# A nanobody against Sphingobacterium nucleoside 2-deoxyribosyltransferase

This site on nucleoside 2-deoxyribosyltransferase from Sphingobacterium sets charged helical residues beside aliphatic and aromatic ones. A binder has to cover nonpolar surface while compensating any polar groups it takes away from water.

Target sequence: MNKTQVTVYIAGPISGHDDLNRSAFKTMQDELESLGFHTLNPHEFCESIKSPNPSDPKYYRAGMITLASQATDIIFLDGWQYSAGAQLEHKAAALFGIGIHFSTEDLIRKYSNQ

Starting nanobody (VHH): QVQLVESGGGLVQPGGSLRLSCAASGSLFDDMVVGWYRQAPGEQRESVASMNTKGKAYYADSVKGRFTISRDNAKNTVALQMNSLKPEDTAVYYCHAILLYNRRLTSYWGQGTQVTVSS

Predicted complex (target, then binder):
Amino acid sequence: MNKTQVTVYIAGPISGHDDLNRSAFKTMQDELESLGFHTLNPHEFCESIKSPNPSDPKYYRAGMITLASQATDIIFLDGWQYSAGAQLEHKAAALFGIGIHFSTEDLIRKYSNQ
Amino acid sequence: QVQLVESGGGLVQPGGSLRLSCAASGSLFDDMVVGWYRQAPGEQRESVASMNTKGKAYYADSVKGRFTISRDNAKNTVALQMNSLKPEDTAVYYCHAILLYNRRLTSYWGQGTQVTVSS
């Protein structure tokens, strides 16, 4: 992991939403990138997985590999508490020492005071 | 310390065009998110356009299709091409940069340049 680069994984509910929550992920991604953060958006790095089941284990595995190998921080979208994938990523981030955030203000505060 | 210097403001008629330019000091420009804010009298400062380190541009809804942001990393400049100007675009325009370097986020502002759109 490159300690000089800040890379933020975006976590949140996907199944059960009309557009698989793509607009919420994209909105957060655009906001973070407009502040200079690098982002990891599951709708982008999972794009090659073509499964009719949004809970396919391949999605969970891809998310975990990407989180563990590339992220310095994770940010949770609204409703993450009801998402099995996001709950798993929350627990994993805590154990991996990945910074956990629930708002862009939290990220700004962390990196403005370092 | 990064210094930002704007140029290109002035008086223009409605429907006209202006090009703002901002020169940044130092060797870290490629690592900055750069952009433009504006503030009209009695209003809050608002984002107009920005460009991230990968060259992706973001625009306020009020300026989409009329304004174009660009950057030249070799010259340490960011520019705002403003077309189809309206009286409501009258404001002081500020160059802005965000640097996330060594895990520290720092914000820099220019002095501002006045843009006035009036007949």
């Amino acid at each position: 992991m490159n300690k000089t680069q800040v890379t933020v994984y975006i976590a949140g509910p996907i199944s059960g939403h009309d557009d698989l929550n793509r607009s919420a992920f994209k909105t957060m991604q655009d906001e973070l990138e407009s502040l200079g953060f690098h982002t990891l958006n599951p709708h982008e790095f999972c794009e090659s997985i073509k499964s009719p089941n949004p809970s396919d284990p391949k999605y969970y595995r891809a998310g975990m590999i990407t989180l563990a190998s590339q992220a310095t921080d994770i940010i949770f979208l609204d409703g993450w508490q009801y998402s099995a994938g996001a709950q798993l990523e929350h627990k994993a981030a805590a154990l991996f020492g990945i910074g956990i955030h629930f708002s862009t203000e939290d990220l700004i505060r962390k990196y403005s005071n370092q | 310390q990064v210094q930002l210097v704007e140029s290109g403001g002035g008086l223009v008629q409605p429907g006209g065009s202006l090009r703002l330019s901002c020169a940044a000091s130092g060797s870290l420009f490629d690592d900055m998110v750069v952009g433009w804010y504006r503030q009209a009298p009695g209003e809050q400062r608002e984002s107009v356009a920005s460009m991230n380190t990968k060259g992706k541009a973001y625009y306020a809804d009020s300026v989409k299709g009329r304004f174009t942001i660009s950057r030249d990393n070799a010259k340490n400049t960011v520019a705002l091409q403003m077309n189809s100007l309206k009286p409501e675009d009258t404001a002081v325009y500020y160059c802005h940069a965000i640097l996330l370097y060594n895990r520290r986020l720092t914000s820099y502002w220019g002095q501002g340049t006045q843009v006035t759109v009036s007949s």

Numbering runs sequentially along each chain and follows no antibody scheme. All structures, gains, losses and neutral effects described here are computational estimates, not measurements.

In the starting model, the binder's CDR3 covers the nonpolar patch formed by target Val6, Leu35, Phe37 and Tyr111. CDR1 and CDR2 face the helix carrying target Asp30 and Ser34, where binder Lys56 forms a salt bridge with the aspartate.

## CDR3 and the neighbouring CDR2

Trial 1 puts threonine in place of Ile98, histidine in place of Arg103 and alanine in place of Leu105. With these mutations present, the binder's hold is predicted to loosen relative to the start. Ile98 originally rests on target Leu35, Arg103 on target Lys3 and Tyr111, and Leu105 on target Phe37 and Tyr111. The variant cannot be placed reliably. Lost nonpolar contact is a plausible cause, though no single mutation can be blamed.

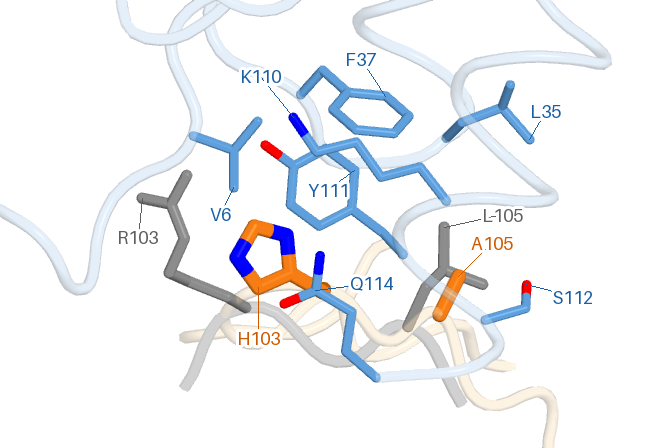
Histidine for Arg103 and alanine for Leu105, overlaid on the earlier pose near target Phe37 and Tyr111, with old side chains gray, new ones orange and target residues blue. Each close-up shows one of several predicted models, with close polar atoms joined by dashes; only those that persist from model to model count as bonds in the text.

Trial 2, phenylalanine in place of Leu105, is flagged as probably looser in prediction than the starting design. The leucine lies against target Phe37 and Tyr111 and shares a backbone hydrogen bond with the latter. No dependable arrangement emerges for phenylalanine, suggesting that an aromatic ring alone is not enough here.

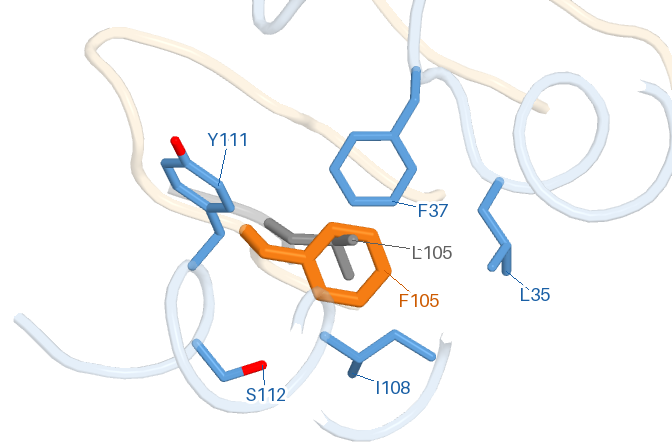
Phenylalanine for Leu105, near target Phe37, Ile108 and Tyr111.

Trial 3 puts glutamate in place of Lys54, lysine in place of Tyr58 and threonine in place of Asn102. Predicted binding seems weaker than at the start. Of the three, only Tyr58 has substantial contacts, with target Asp30 and Ser34. Losing its ring may be the cost, but the variant's geometry is uncertain.

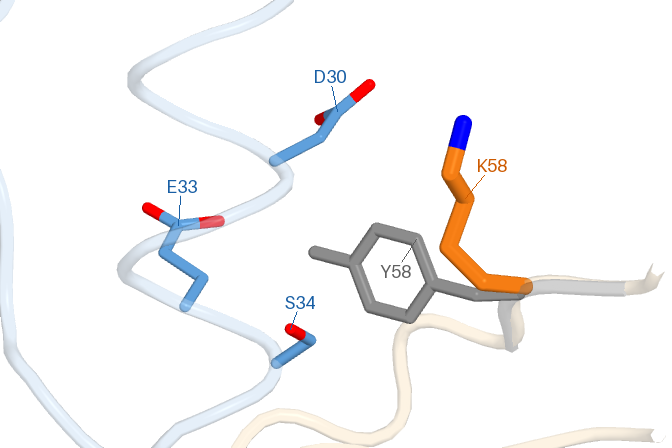
Lysine for Tyr58, overlaid on the earlier pose beside target Asp30, Glu33 and Ser34.

With tyrosine in place of Arg104 in trial 4, the binder's hold is expected to loosen. The arginine only grazes target Tyr111 and Gln114, and the variant has no trustworthy placement, so contacts do not explain the loss.

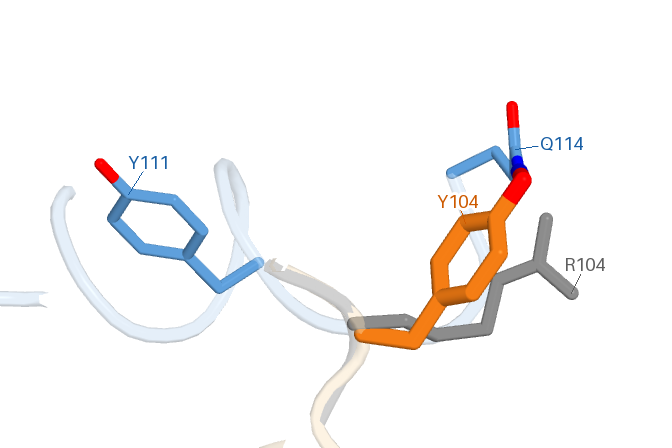
Tyrosine for Arg104, near target Tyr111 and Gln114.

Trial 5, lysine in place of Leu100, is computed to be probably looser than the start. The leucine sits among target Val6, Phe37 and Tyr111. The lysine's contacts are unresolved, but burying a charge among such neighbours would likely be costly.

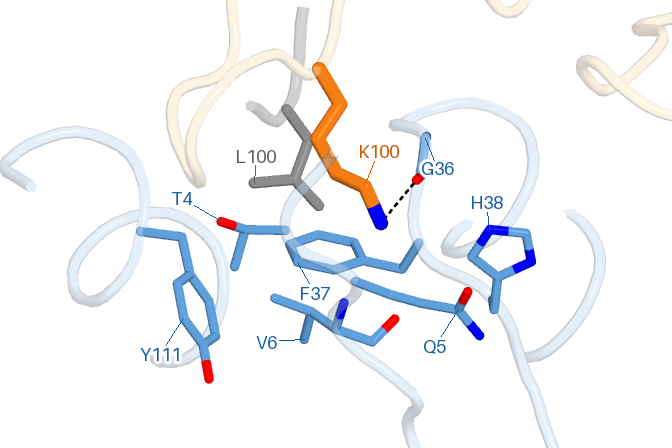
Lysine for Leu100, near target Val6, Phe37 and Tyr111.

Trial 6 puts asparagine in place of Ser50 and lysine in place of both Arg104 and Leu105. Modelled binding strength seems lower than for the starting design, and no clear binding mode appears. Leu105 is the most engaged of the three, so a charge facing target Phe37 is a reasonable suspect.

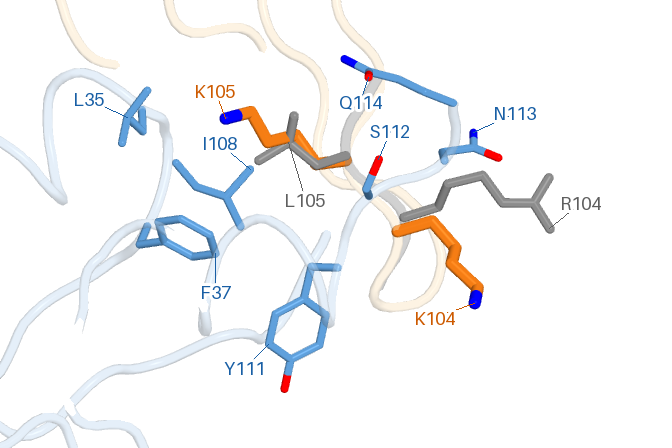
Lysines for Arg104 and Leu105, near target Phe37, Tyr111 and Gln114.

Trial 7 has asparagine in place of Ser50 alone. The binder's hold is predicted to stay about the same, and the mutation is not kept. This CDR2 serine has no steady contact, while asparagine just brushes target Ser34. That points to the lysines as the likelier problem in trial 6.

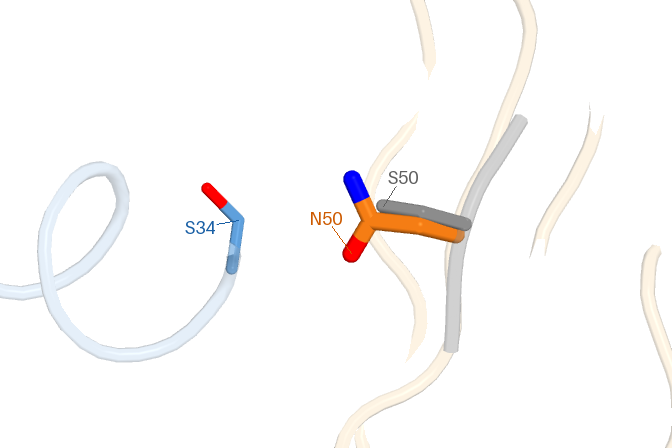
Asparagine for Ser50, beside target Ser34.

## The surface around target Val6 and Phe37

Trial 8, phenylalanine in place of Leu100, is flagged by the prediction as probably looser than the start. The leucine's contacts with target Val6, Phe37 and Tyr111 give way to an uncertain complex. Since both lysine and a nonpolar ring lose ground, shape may matter here as well as hydrophobicity.

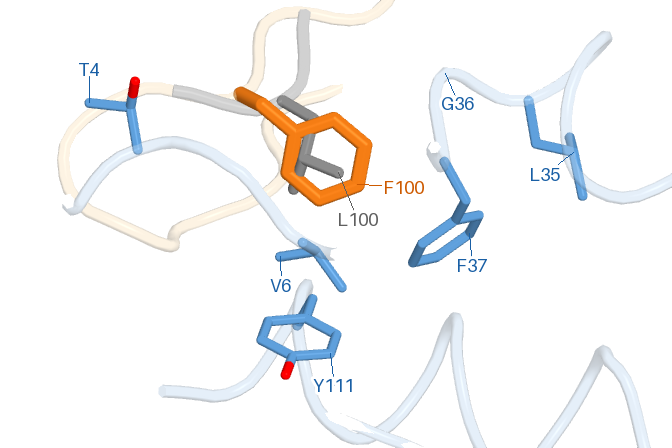
Phenylalanine for Leu100, near target Val6, Phe37 and Tyr111.

Trial 9 puts threonine in place of Tyr58, arginine in place of Leu100 and tryptophan in place of Leu105. Computed affinity seems lower than for the starting design. Packing residues on both the helix and the nonpolar patch change together, and the new contacts cannot be assigned. The charge at position 100 recalls trial 5, but the effects are inseparable.

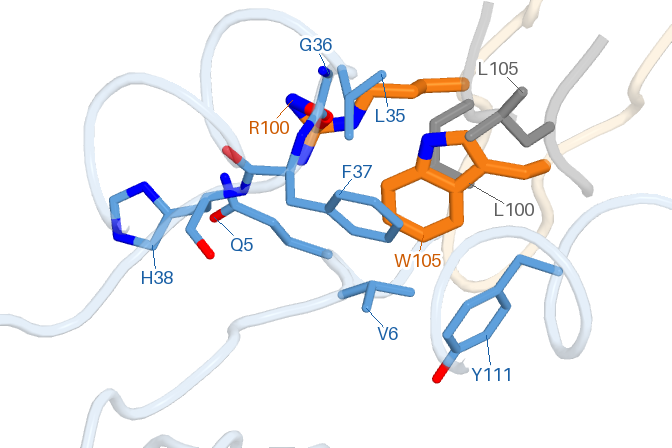
Arginine for Leu100 and tryptophan for Leu105, near target Val6, Phe37 and Tyr111.

Trial 10 puts serine in place of Val33, valine in place of Leu100 and glycine in place of Arg103. With all three present, the hold is expected to loosen. Val33 originally touches target Ser34, Leu100 covers the patch, and Arg103 hydrogen-bonds to the backbone of target Lys3. The smaller replacements may leave gaps, although no reliable structure shows this.

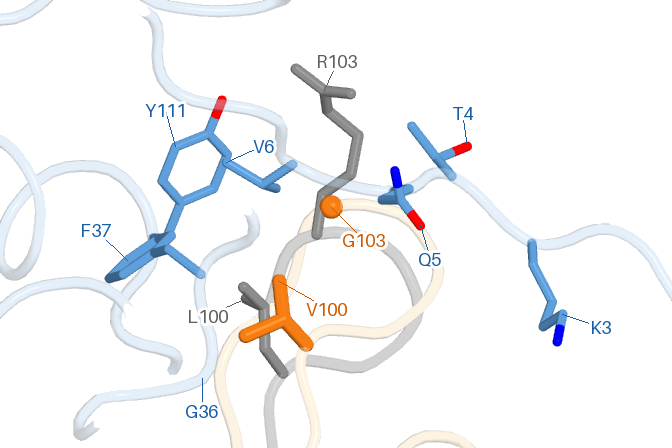
Valine for Leu100 and glycine for Arg103, near target Lys3, Val6 and Tyr111.

Trial 11 puts threonine in place of Tyr58, glycine in place of Leu100 and asparagine in place of Leu105. The prediction flags it as probably looser than the start, which remains the best design so far. Both leucines that cover target Phe37 are gone, as is the ring against the helix, which may be why no settled complex emerges.

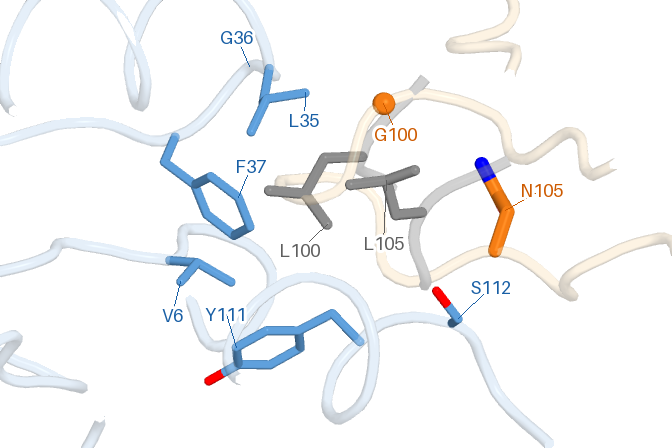
Glycine for Leu100 and asparagine for Leu105, near target Val6, Phe37 and Tyr111.

## The helix at target Asp30 to Ser34

Trial 12 puts glutamate in place of Asp31, phenylalanine in place of Tyr58 and glutamine in place of Arg104. Predicted binding seems stronger than at the start, and all three are carried forward. Phe58 keeps the tyrosine's contacts with target Asp30 and Ser34 and adds target Glu33, which also gains a salt bridge from binder Lys56. Gln104 rests against target Asn113, whereas the arginine made only glancing contacts. Position 31 has no steady partner before or after. Removing the hydroxyl may let CDR2 settle against the helix, but no variant isolates that effect.

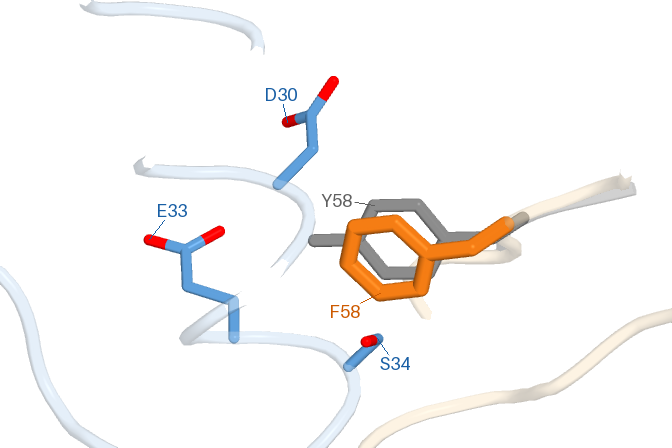
Phenylalanine for Tyr58, beside target Asp30, Glu33 and Ser34.

With methionine in place of Val33 in trial 13, the hold is predicted to loosen sharply against the best design so far. The compact CDR1 valine sits on target Ser34. A longer chain may crowd the helix, though the variant's placement is too uncertain to tell.

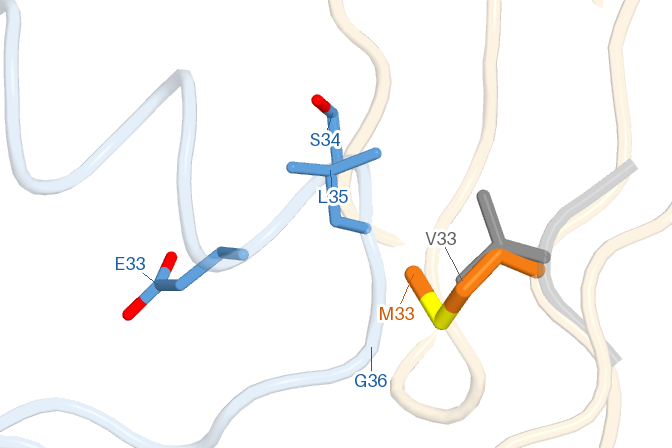
Methionine for binder Val33, near target Glu33, Ser34 and Leu35.

## The surface between target Leu35 and Tyr111

Trial 14, tryptophan in place of Leu105, is computed to be probably far tighter than the best design so far, and is kept. Tryptophan preserves the packing with target Phe37 and Tyr111 and the backbone hydrogen bond to Tyr111. It also reaches target Ile108 and hydrogen-bonds to the backbone of target Leu35. Indole offers a broad surface and an NH donor, which may explain its advantage over leucine and phenylalanine, although phenylalanine was tried in a different background. In trial 9, the accompanying mutations or that earlier background may have masked the benefit.

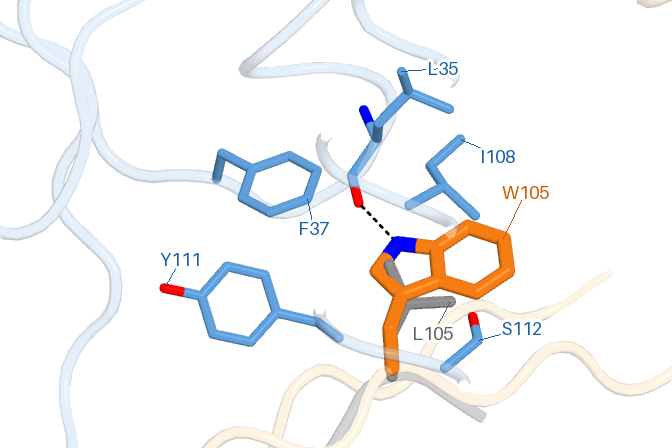
Tryptophan for Leu105, among target Leu35, Phe37, Ile108 and Tyr111.

Trial 15 restores tyrosine in place of Phe58, arginine in place of Gln104 and leucine in place of Trp105. Modelled binding seems far weaker than for the best design so far. Gln104, which by now hydrogen-bonds to the backbone of target Tyr111 and Ser112, gives way to an arginine bonded to the backbone of target Gln114. The tryptophan's extra contacts vanish, and target Glu33 loses both the ring contact and the salt bridge. Binder Val33 regains a lapsed contact with target Ser34, apparently too little to compensate.

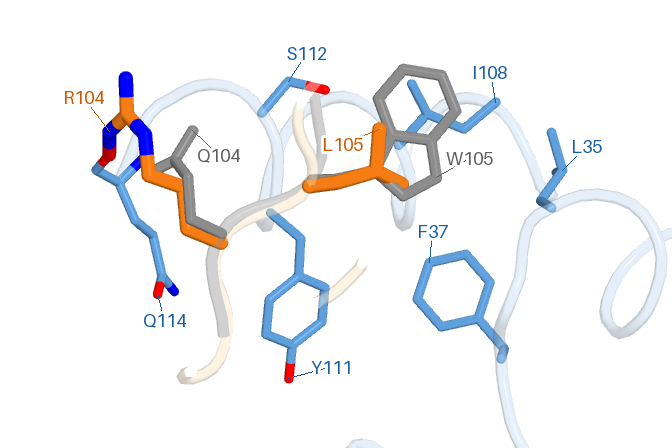
Leucine for Trp105 and arginine for Gln104, near target Leu35, Tyr111 and Gln114.

## CDR2 and the rim of the site

Trial 16 puts histidine in place of Asn52, glycine in place of Phe58 and tyrosine in place of Leu100. With these present, the hold is expected to loosen greatly. Asn52 only skims target Glu33, whereas Phe58 lies along the helix and Leu100 on target Val6 and Phe37. The new contacts are undetermined, but losing the ring at 58 and adding one at 100 could both contribute.

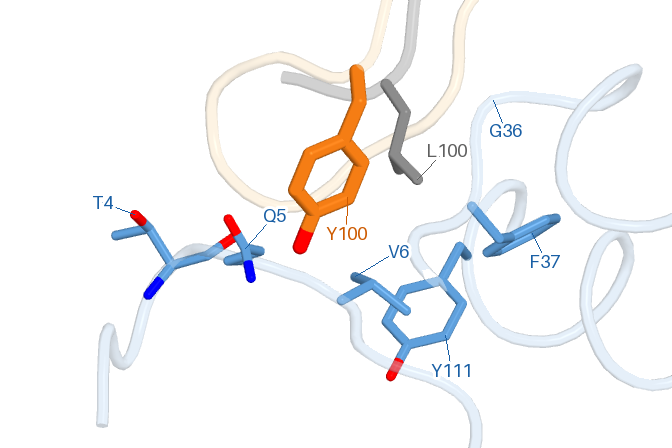
Tyrosine for Leu100, overlaid on the earlier pose near target Val6, Phe37 and Tyr111.

Trial 17 puts proline in place of Thr53, arginine in place of Lys54 and glutamate in place of Ala57. The prediction flags it as probably tighter than the best design so far, and all three are kept. None of the old residues has a steady contact. Arg54 now lies against target His38 and hydrogen-bonds to it, and binder Val33 again meets target Ser34. Pro53 and Glu57 have no steady partners, though proline might stiffen the loop, so credit belongs to the set.

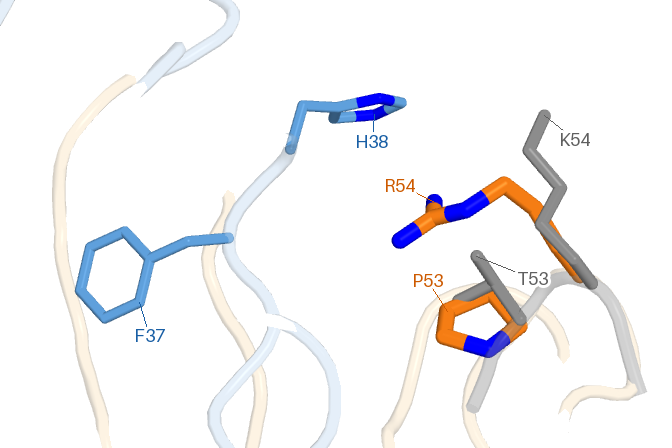
Arginine for Lys54 and proline for Thr53, near target Phe37 and His38.

## The whole interface

The best design overall combines trials 12, 14 and 17, carrying Glu31, Pro53, Arg54, Glu57, Phe58, Gln104 and Trp105. Its interface is confidently modelled, and its predicted binding is far stronger than the starting design's.

Final sequence: QVQLVESGGGLVQPGGSLRLSCAASGSLFDEMVVGWYRQAPGEQRESVASMNPRGKEFYADSVKGRFTISRDNAKNTVALQMNSLKPEDTAVYYCHAILLYNRQWTSYWGQGTQVTVSS

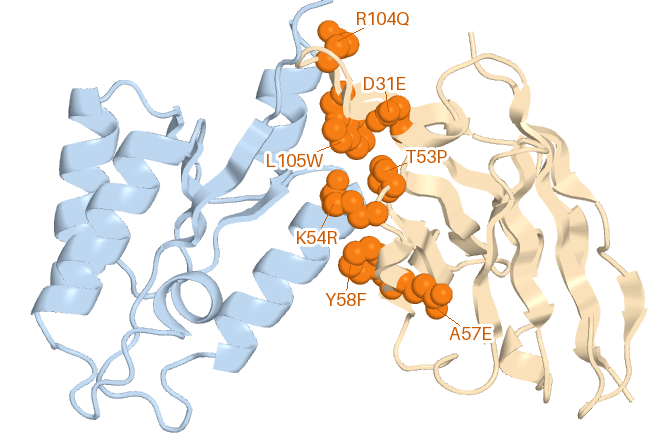
The final complex, with the target pale blue, the binder pale orange and side chains that differ from the start as orange spheres.

The predictions favor a nonpolar CDR3 core with hydrogen bonds to the target's backbone. Tryptophan at binder position 105 is the only gain shown by a single mutation. Leucine at 100, against target Val6 and Phe37, is preferred to lysine or phenylalanine. Ile98 covers target Leu35, and Arg103 rests on target Thr4 and Tyr111, though neither is tested alone.

Around that core, they favor a compact Val33 against target Ser34, Phe58 along the helix and a positive Lys56 paired with target Asp30 and Glu33, despite target Lys26 nearby. Arg54 and Gln104 supply hydrogen bonds at the edges. Support for positions 54, 58 and 104 comes mainly from combined mutations, and for Lys56 from contacts only. The predictions argue against charge or a ring at 100, methionine at 33, tyrosine at 104, phenylalanine at 105, and shrinking several packing residues at once.